# Fitting a minibinder to a DUF1491 protein

The target is a DUF1491 family protein from Alphaproteobacteria: MRMPRLTSRFFVSALVRQVFTAGSFAATTRKGAEEAGVVFVLVDRMDGTVDLYGPAPQAFMDTAADDRAFELLISQGAREDAQARLESEKRMDPDFWVVEIESKGGTDLLQVVDTGA

The starting design is a 66-residue minibinder: QNLFAGMTPEELIEFIKSDKKNFKEYIKRVKKSGKVSKRKLKRMEEEHEESDEEWDDAIEELKALL

Here is the predicted structure of the unmutated complex.
Amino acid sequence: MRMPRLTSRFFVSALVRQVFTAGSFAATTRKGAEEAGVVFVLVDRMDGTVDLYGPAPQAFMDTAADDRAFELLISQGAREDAQARLESEKRMDPDFWVVEIESKGGTDLLQVVDTGA
Amino acid sequence: QNLFAGMTPEELIEFIKSDKKNFKEYIKRVKKSGKVSKRKLKRMEEEHEESDEEWDDAIEELKALL
């Protein structure tokens, strides 16, 4: 019996629900491939900056034993920079999801790996 | 912090059932309290409706692995 790997659609829905129960706001602003679309999370820190998270590199996901770990790509940056990064990703792979979270001070609901950068 | 890390199919089924119930109850409480805007409440209710079938489908798929 293999351990189940939940769909991207299910993961995104679960994340949005957890953000709501923590008292913040979230929405899926881009729908991707339902089964295995890559997930990006854009966090509006409500102070004029955003954080952008993307999927963790595969090697780190194997080490963490989680299939939905994230890497912080932009920390407290301009929304325009995060949007440009997402437009760049769209050219390479148009089937990704975006969840946008509005949370003062950022979010701690994601498993974030340290890539040593 | 980890949403689903290290769960067996049985544990995941119980997590999904619990989350489904807790989110529904949370919506009822904020609706009575008036602590959230009508716009936010509507979004929460829509998310519940959209995910409810997905939650049920996930439970069915996990049960098939047992």

The site centres on a target helix that presents Phe10, Ala14, Arg17 and Phe20, with the target's N-terminal loop at one end and its Phe25 near the other. The binder covers it with an N-terminal loop and two helices. Nothing here is measured: all structures and outcomes are computed predictions.

Every swap is in the binder. Each variant is built on and compared with the reference, meaning the best design so far.

## Along the target helix

Q: Is there any binding penalty from Tyr26Phe with Arg43Trp?

A: None is predicted, and no bonus either, so the reference stands. Binder Phe26 still lies against target Phe20 and Thr21 but lacks the hydroxyl that bonds to the Phe20 backbone. Binder position 43 keeps target Phe25 and trades Phe20 for Ala27, while binder Lys40 gains a salt bridge to target Glu102. Gains and losses may cancel.

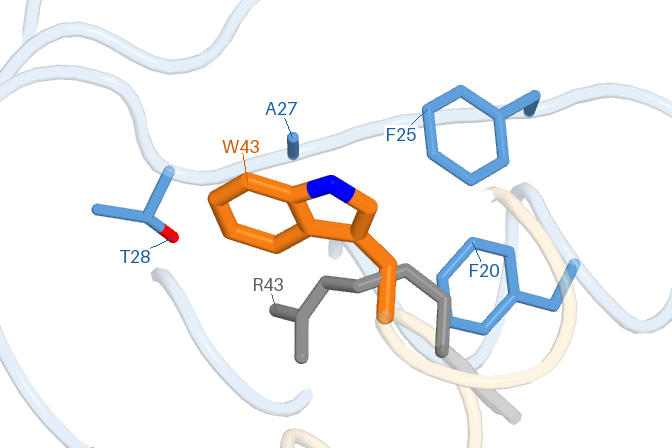
Arg43Trp, with the old side chain in gray, the new one in orange, and target Phe20, Phe25 and Ala27 in blue. Here and below, any dashes link polar atoms that lie close in one sampled model; the text goes by what most predictions agree on, which may be fewer bonds.

Q: Compared with the reference, does Ser51Thr improve binding?

A: No, predicted binding is on a par, and serine stays. In helix 2, binder Ser51 hydrogen-bonds to target Arg17, whereas the branched threonine only grazes Arg17 and Ser13. That bond appears dispensable here.

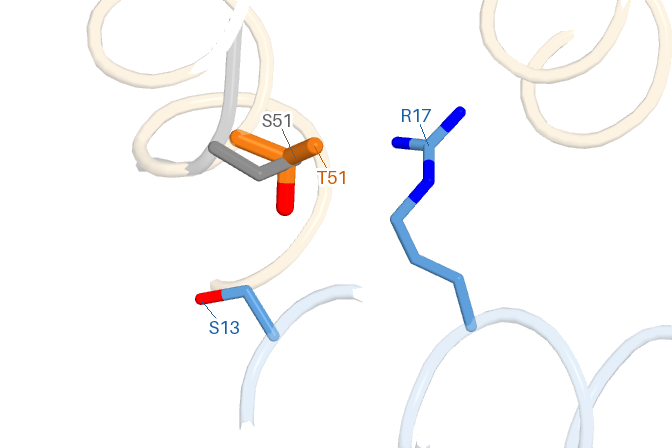
Ser51Thr beside target Ser13 and Arg17.

Q: Does Phe23Tyr with Arg43Trp favour binding or disfavour it?

A: The pair disfavours it in the prediction and is dropped. In the reference, binder Phe23 nestles among target Arg17, Phe20 and Thr21, and binder Arg43 rests on target Phe20 and Phe25. The variant cannot be placed reliably. Since Arg43Trp is tolerated alongside Tyr26Phe, suspicion falls on the added hydroxyl at position 23, though that swap is not tested alone.

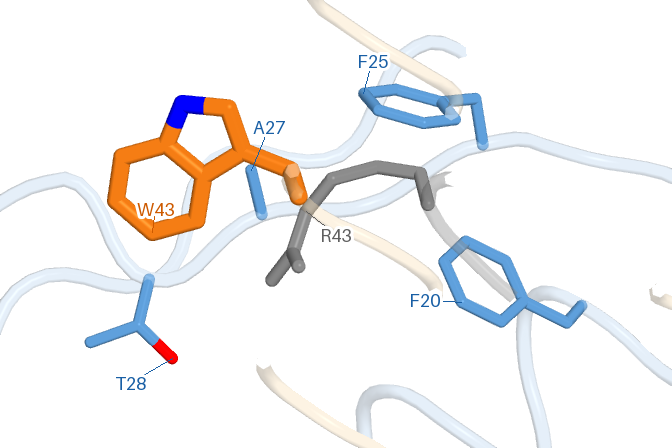
Arg43Trp near target Phe20, Phe25 and Ala27.

## Around the target's terminal regions

Q: Would you expect Leu62Glu to help the binder engage the target?

A: No, modelled engagement seems unaffected, and leucine stays. Late in helix 2, a nonpolar contact with target Pro4 gives way to a salt bridge with target Arg5, apparently an even trade.

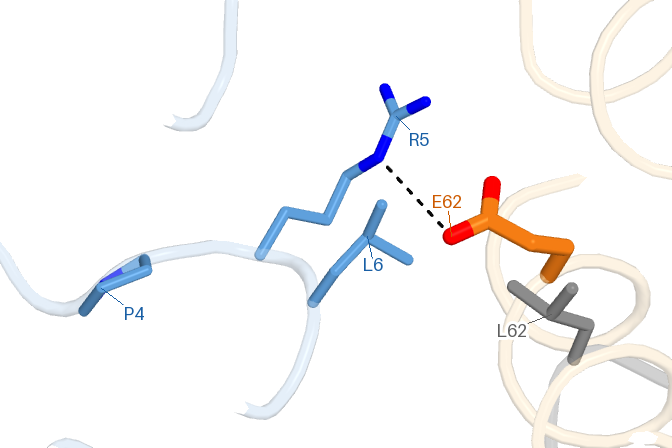
Leu62Glu with target Pro4, Arg5 and Leu6.

Q: Does Glu50Lys carry a binding penalty?

A: Neither a penalty nor a bonus is computed, so it is set aside. This helix 2 position skims target Arg9 as glutamate and target Thr28 as lysine, probably too lightly for its charge to matter.

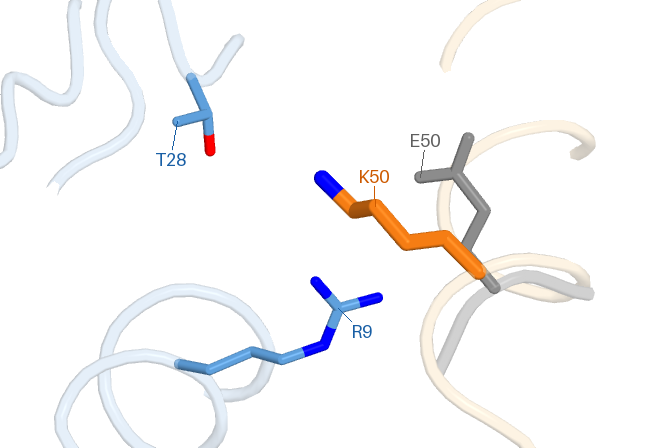
Glu50Lys with target Arg9 and Thr28.

Q: Does the Pro9Lys variant bind better than the reference?

A: No, the two are predicted to be level, and proline stays. Neither residue holds a lasting contact with the target from this spot at the start of helix 1.

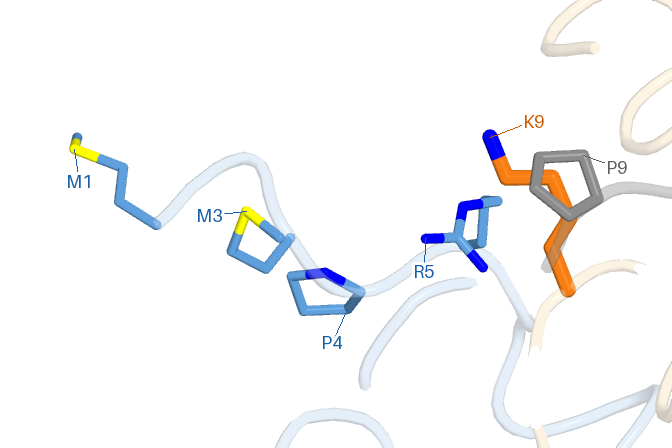
Pro9Lys with target Met1, Met3, Pro4 and Arg5.

Q: Does Asn2Pro work for binding or against it?

A: For it, by prediction, and this variant becomes the reference. In the binder's loop, Asn2 touches target Gln111, while proline reaches Leu110 too. Binder Asp19 also gains a hydrogen bond to target Gln18. Proline's nonpolar ring may suit the leucine, and its rigidity may steady the loop.

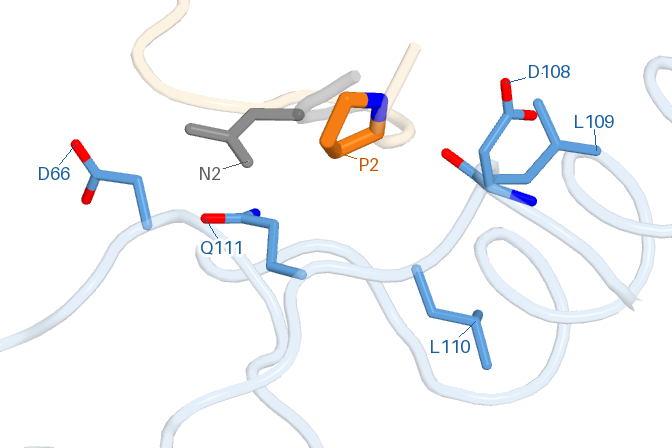
Asn2Pro near target Leu110 and Gln111.

## Around target Arg17, Phe20 and Phe25

Q: Should Phe23Asp help the binder engage?

A: No, it is expected to hinder engagement severely, and it is discarded. The helix 1 ring that covers target Arg17, Phe20 and Thr21 is gone, and no dependable binding arrangement emerges. A short, charged side chain is probably costly to bury here, even near an arginine.

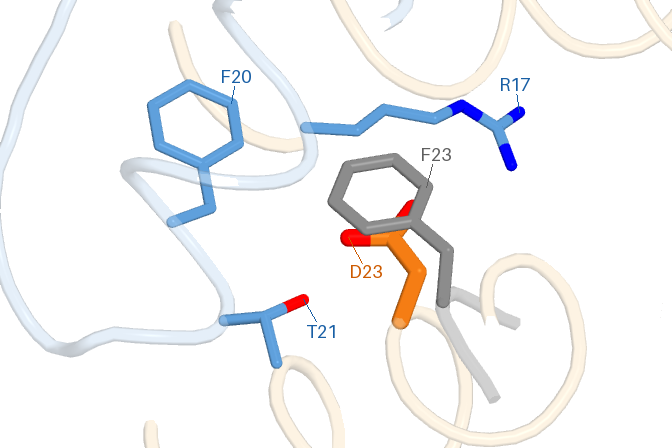
Phe23Asp with target Arg17, Phe20 and Thr21.

Q: Any cost to binding from Arg39Lys?

A: No cost is predicted, nor any gain, so arginine stays. Binder Arg39, in helix 2, leans on target Phe25 and pairs with target Glu102. Lysine sustains neither contact, which suggests that they contribute little.

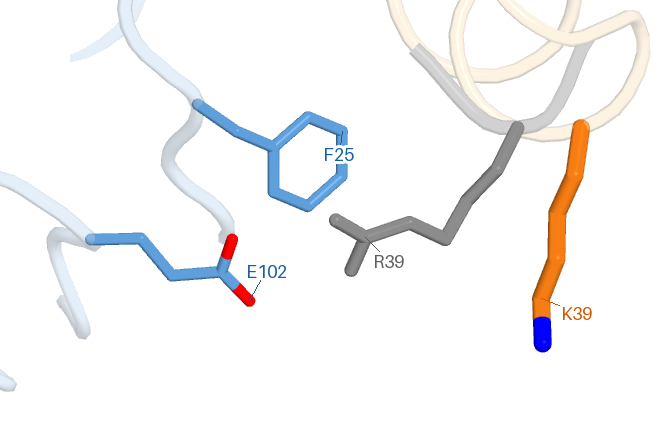
Arg39Lys with target Phe25 and Glu102.

Q: Set against the reference, does Asp19Gly improve binding?

A: Yes, predicted binding improves, and the swap is carried forward. Binder Asp19, in helix 1, makes a salt bridge with target Arg17 and a hydrogen bond with target Gln18. Glycine gives up both, but binder Glu47 now pairs with that arginine, and binder Trp55 bonds to target Ser13. Removing the aspartate may free the arginine for a partner on helix 2.

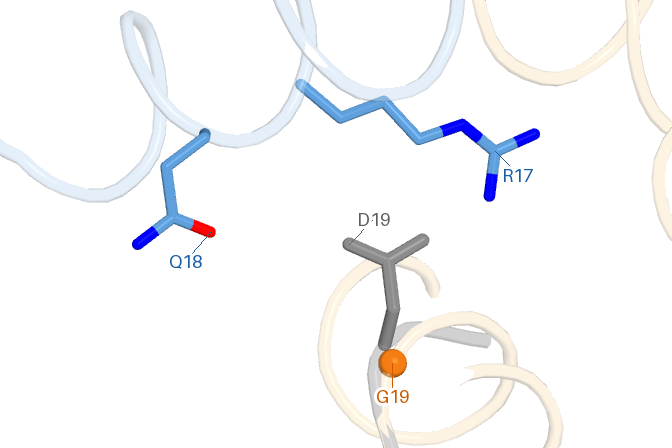
Asp19Gly beside target Arg17 and Gln18.

Q: Is binding favoured or disfavoured by Lys40Phe with Arg43Val?

A: Disfavoured, as modelled, so the reference holds. In helix 2, binder Phe40 lies against target Phe20, Gly23, Ser24 and Phe25 but cannot make lysine's hydrogen bond to the Gly23 backbone. Binder Val43 retains target Phe20 and Phe25 and adds Ala27, while binder Phe4 loses target Leu6. These contacts do not show which swap is responsible.

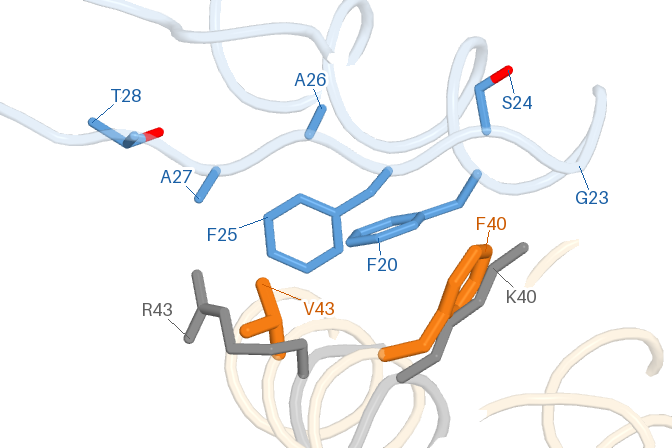
Lys40Phe and Arg43Val with target Phe20, Gly23, Ser24, Phe25 and Ala27.

## Target Phe10 and the neighbouring loops

Q: Would you expect Trp55Tyr with Ala58Gln to aid engagement?

A: Yes, the pair is predicted to help, and both helix 2 swaps join the reference. Binder Tyr55 keeps tryptophan's contacts with target Phe10, Ala14 and Arg17 but loses Ser13. Where binder Ala58 touches only target Phe10, glutamine also reaches Leu6 and hydrogen-bonds to the backbone of Arg5 and Thr7. Binder Met7 gains a backbone bond to target Arg5 as well. The longer side chain and its amide plausibly fasten the target's loop, though neither swap is isolated.

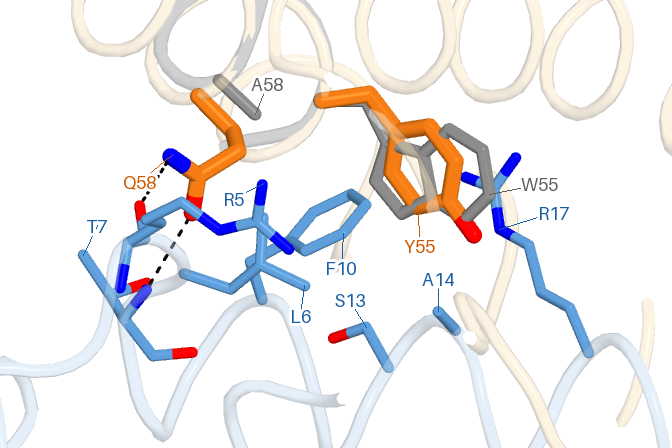
Trp55Tyr and Ala58Gln with target Arg5, Thr7, Phe10, Ala14 and Arg17.

Q: Any binding penalty from combining Lys40Phe, His48Lys and Glu54Val?

A: None; the prediction is a large bonus, and all three are kept. Binder Phe40 covers target Phe20, Gly23 and Ser24, giving up lysine's contact with Phe25 and bond to Gly23. Binder position 48 only brushes target Arg17, before and after. Binder Val54 keeps glutamate's contact with target Arg9 and adds Phe10, a natural partner for a nonpolar side chain.

The binder's loop also shifts: its Pro2 leaves target Leu110 and Gln111, while its Phe4 meets target Asp66 and forms backbone bonds to Arg5 and Asp67. No single swap can claim the gain, but finding Lys40Phe here hints that Arg43Val, a weaker helix former, may explain the earlier pair's decline.

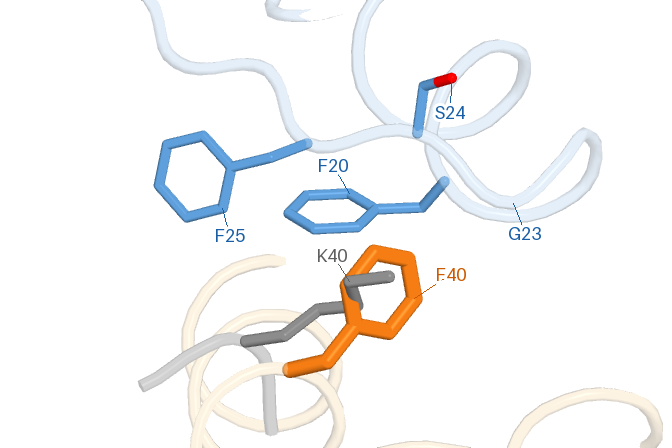
Lys40Phe with target Phe20, Gly23, Ser24 and Phe25.

Q: Does the Ala5Gly variant improve on the reference?

A: No, computed binding is much the same, and alanine stays. Both residues bond to target Asp67 through the binder loop's backbone, so the methyl group seems unimportant.

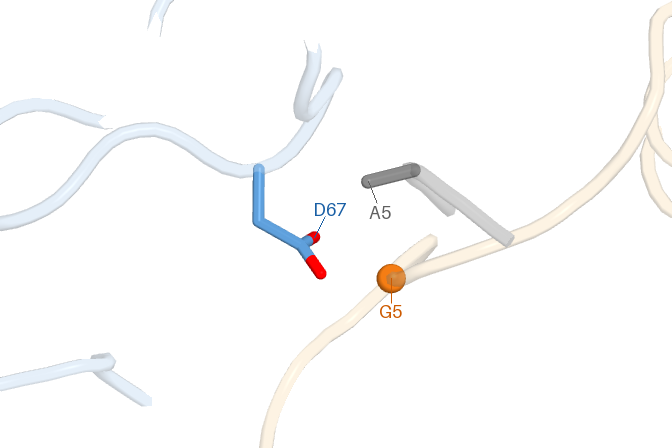
Ala5Gly beside target Asp67, with the old binder laid onto the new pose.

## Across the helical face

Q: Do Ile16Met, Phe23Trp and Ser51Glu together favour binding or disfavour it?

A: They strongly disfavour predicted binding, and none is kept. In the reference, binder Ile16 touches target Phe10, binder Phe23 sits among target Arg17, Phe20 and Thr21, and binder Ser51 bonds to target Arg17. The variant has no trustworthy placement to compare. Crowding by tryptophan would fit the other setbacks at position 23, but either companion swap could contribute.

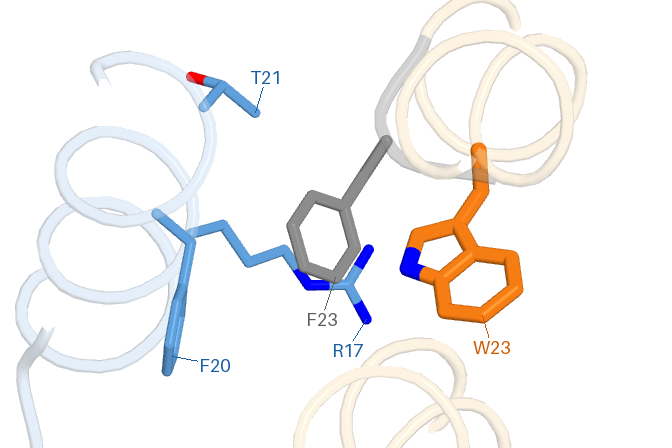
Phe23Trp with target Arg17, Phe20 and Thr21, the variant laid onto the earlier design's pose.

Q: Are Thr8Val, Glu47Leu and Leu62Ile likely to help engagement?

A: No, together they are expected to hinder it, so the reference stands. Binder loop position 8 exchanges a faint contact with target Arg5 for one with Met3. Binder Leu47 keeps target Val16 and Phe20 and adds Arg17, with no charge to offer it. Binder position 62 slips from target Arg5 to Pro4. Binder Phe4 and Met7 both lose their backbone bonds to target Arg5, which may account for the decline.

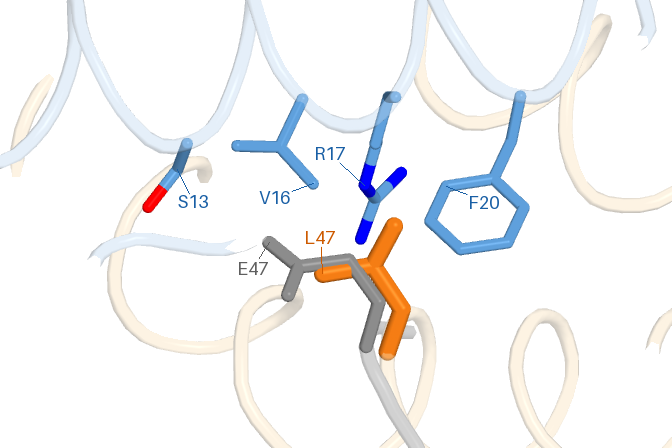
Glu47Leu among target Ser13, Val16, Arg17 and Phe20.

Q: Is there a binding penalty for Val54Ala with Leu62Val?

A: Yes, a penalty is predicted, and both are left behind. Binder Ala54 still touches target Arg9 but loses Phe10. Binder Val62 gives up leucine's contact with target Arg5 and hardly reaches Pro4. Binder Phe4 and Met7 again lose their bonds to target Arg5, so the smaller side chains may loosen this whole end of the interface.

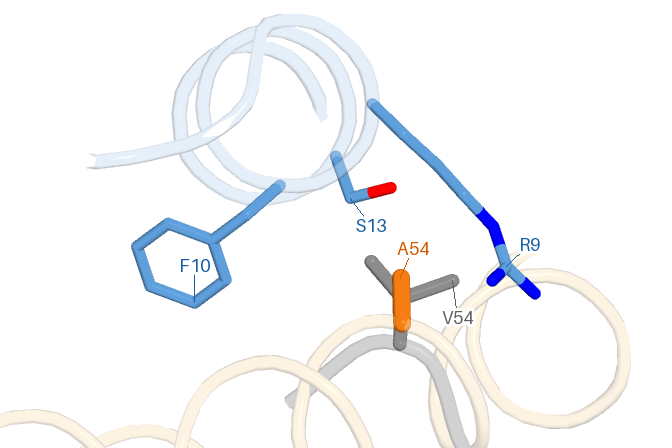
Val54Ala with target Arg9, Phe10 and Ser13.

## The whole interface

The best design carries Asn2Pro, Asp19Gly, Lys40Phe, His48Lys, Glu54Val, Trp55Tyr and Ala58Gln. It is predicted to bind far better than the start, with a confidently modelled interface.

Its sequence is: QPLFAGMTPEELIEFIKSGKKNFKEYIKRVKKSGKVSKRFLKRMEEEKEESDEVYDDQIEELKALL

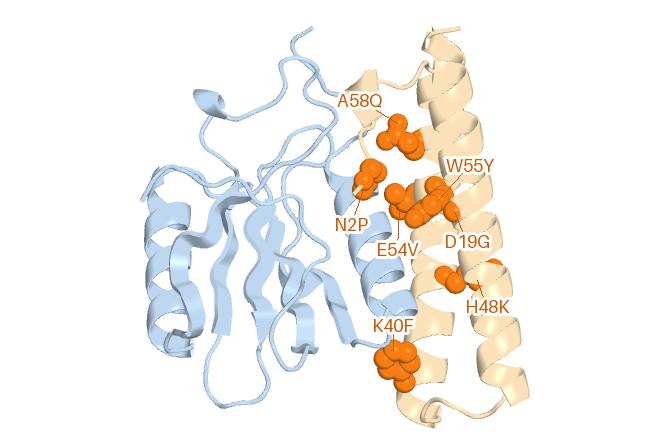
The final complex, with the target in pale blue, the binder in pale orange, and side chains that differ from the start as orange spheres.

The predictions favour nonpolar cover for two target rings. Target Phe20 is surrounded by binder Phe23, Phe40 and Met44, along with Arg43 and Glu47. Target Phe10 is met by binder Ile16, Val54, Tyr55 and Gln58. Polar partners complete the fit: binder Asp52 and Asp57 pair with target Arg17 and Arg9 respectively, and the amide of binder Gln58 bonds to the target's N-terminal loop. The backbone of binder Phe4, Ala5 and Met7 holds target Arg5 and Asp67. Several of these features arrive together, so their separate worth is uncertain.

The predictions argue most against replacing binder Phe23, since every variant that does so fares worse. They also suggest caution with valine at binder position 43, and with combinations that place valine or isoleucine at binder position 62 and lose the bonds to target Arg5. Binder positions 5, 9, 39 and 50 tolerate the swaps tried, and a salt bridge is not always worth keeping: at binder position 19, glycine is favoured over aspartate.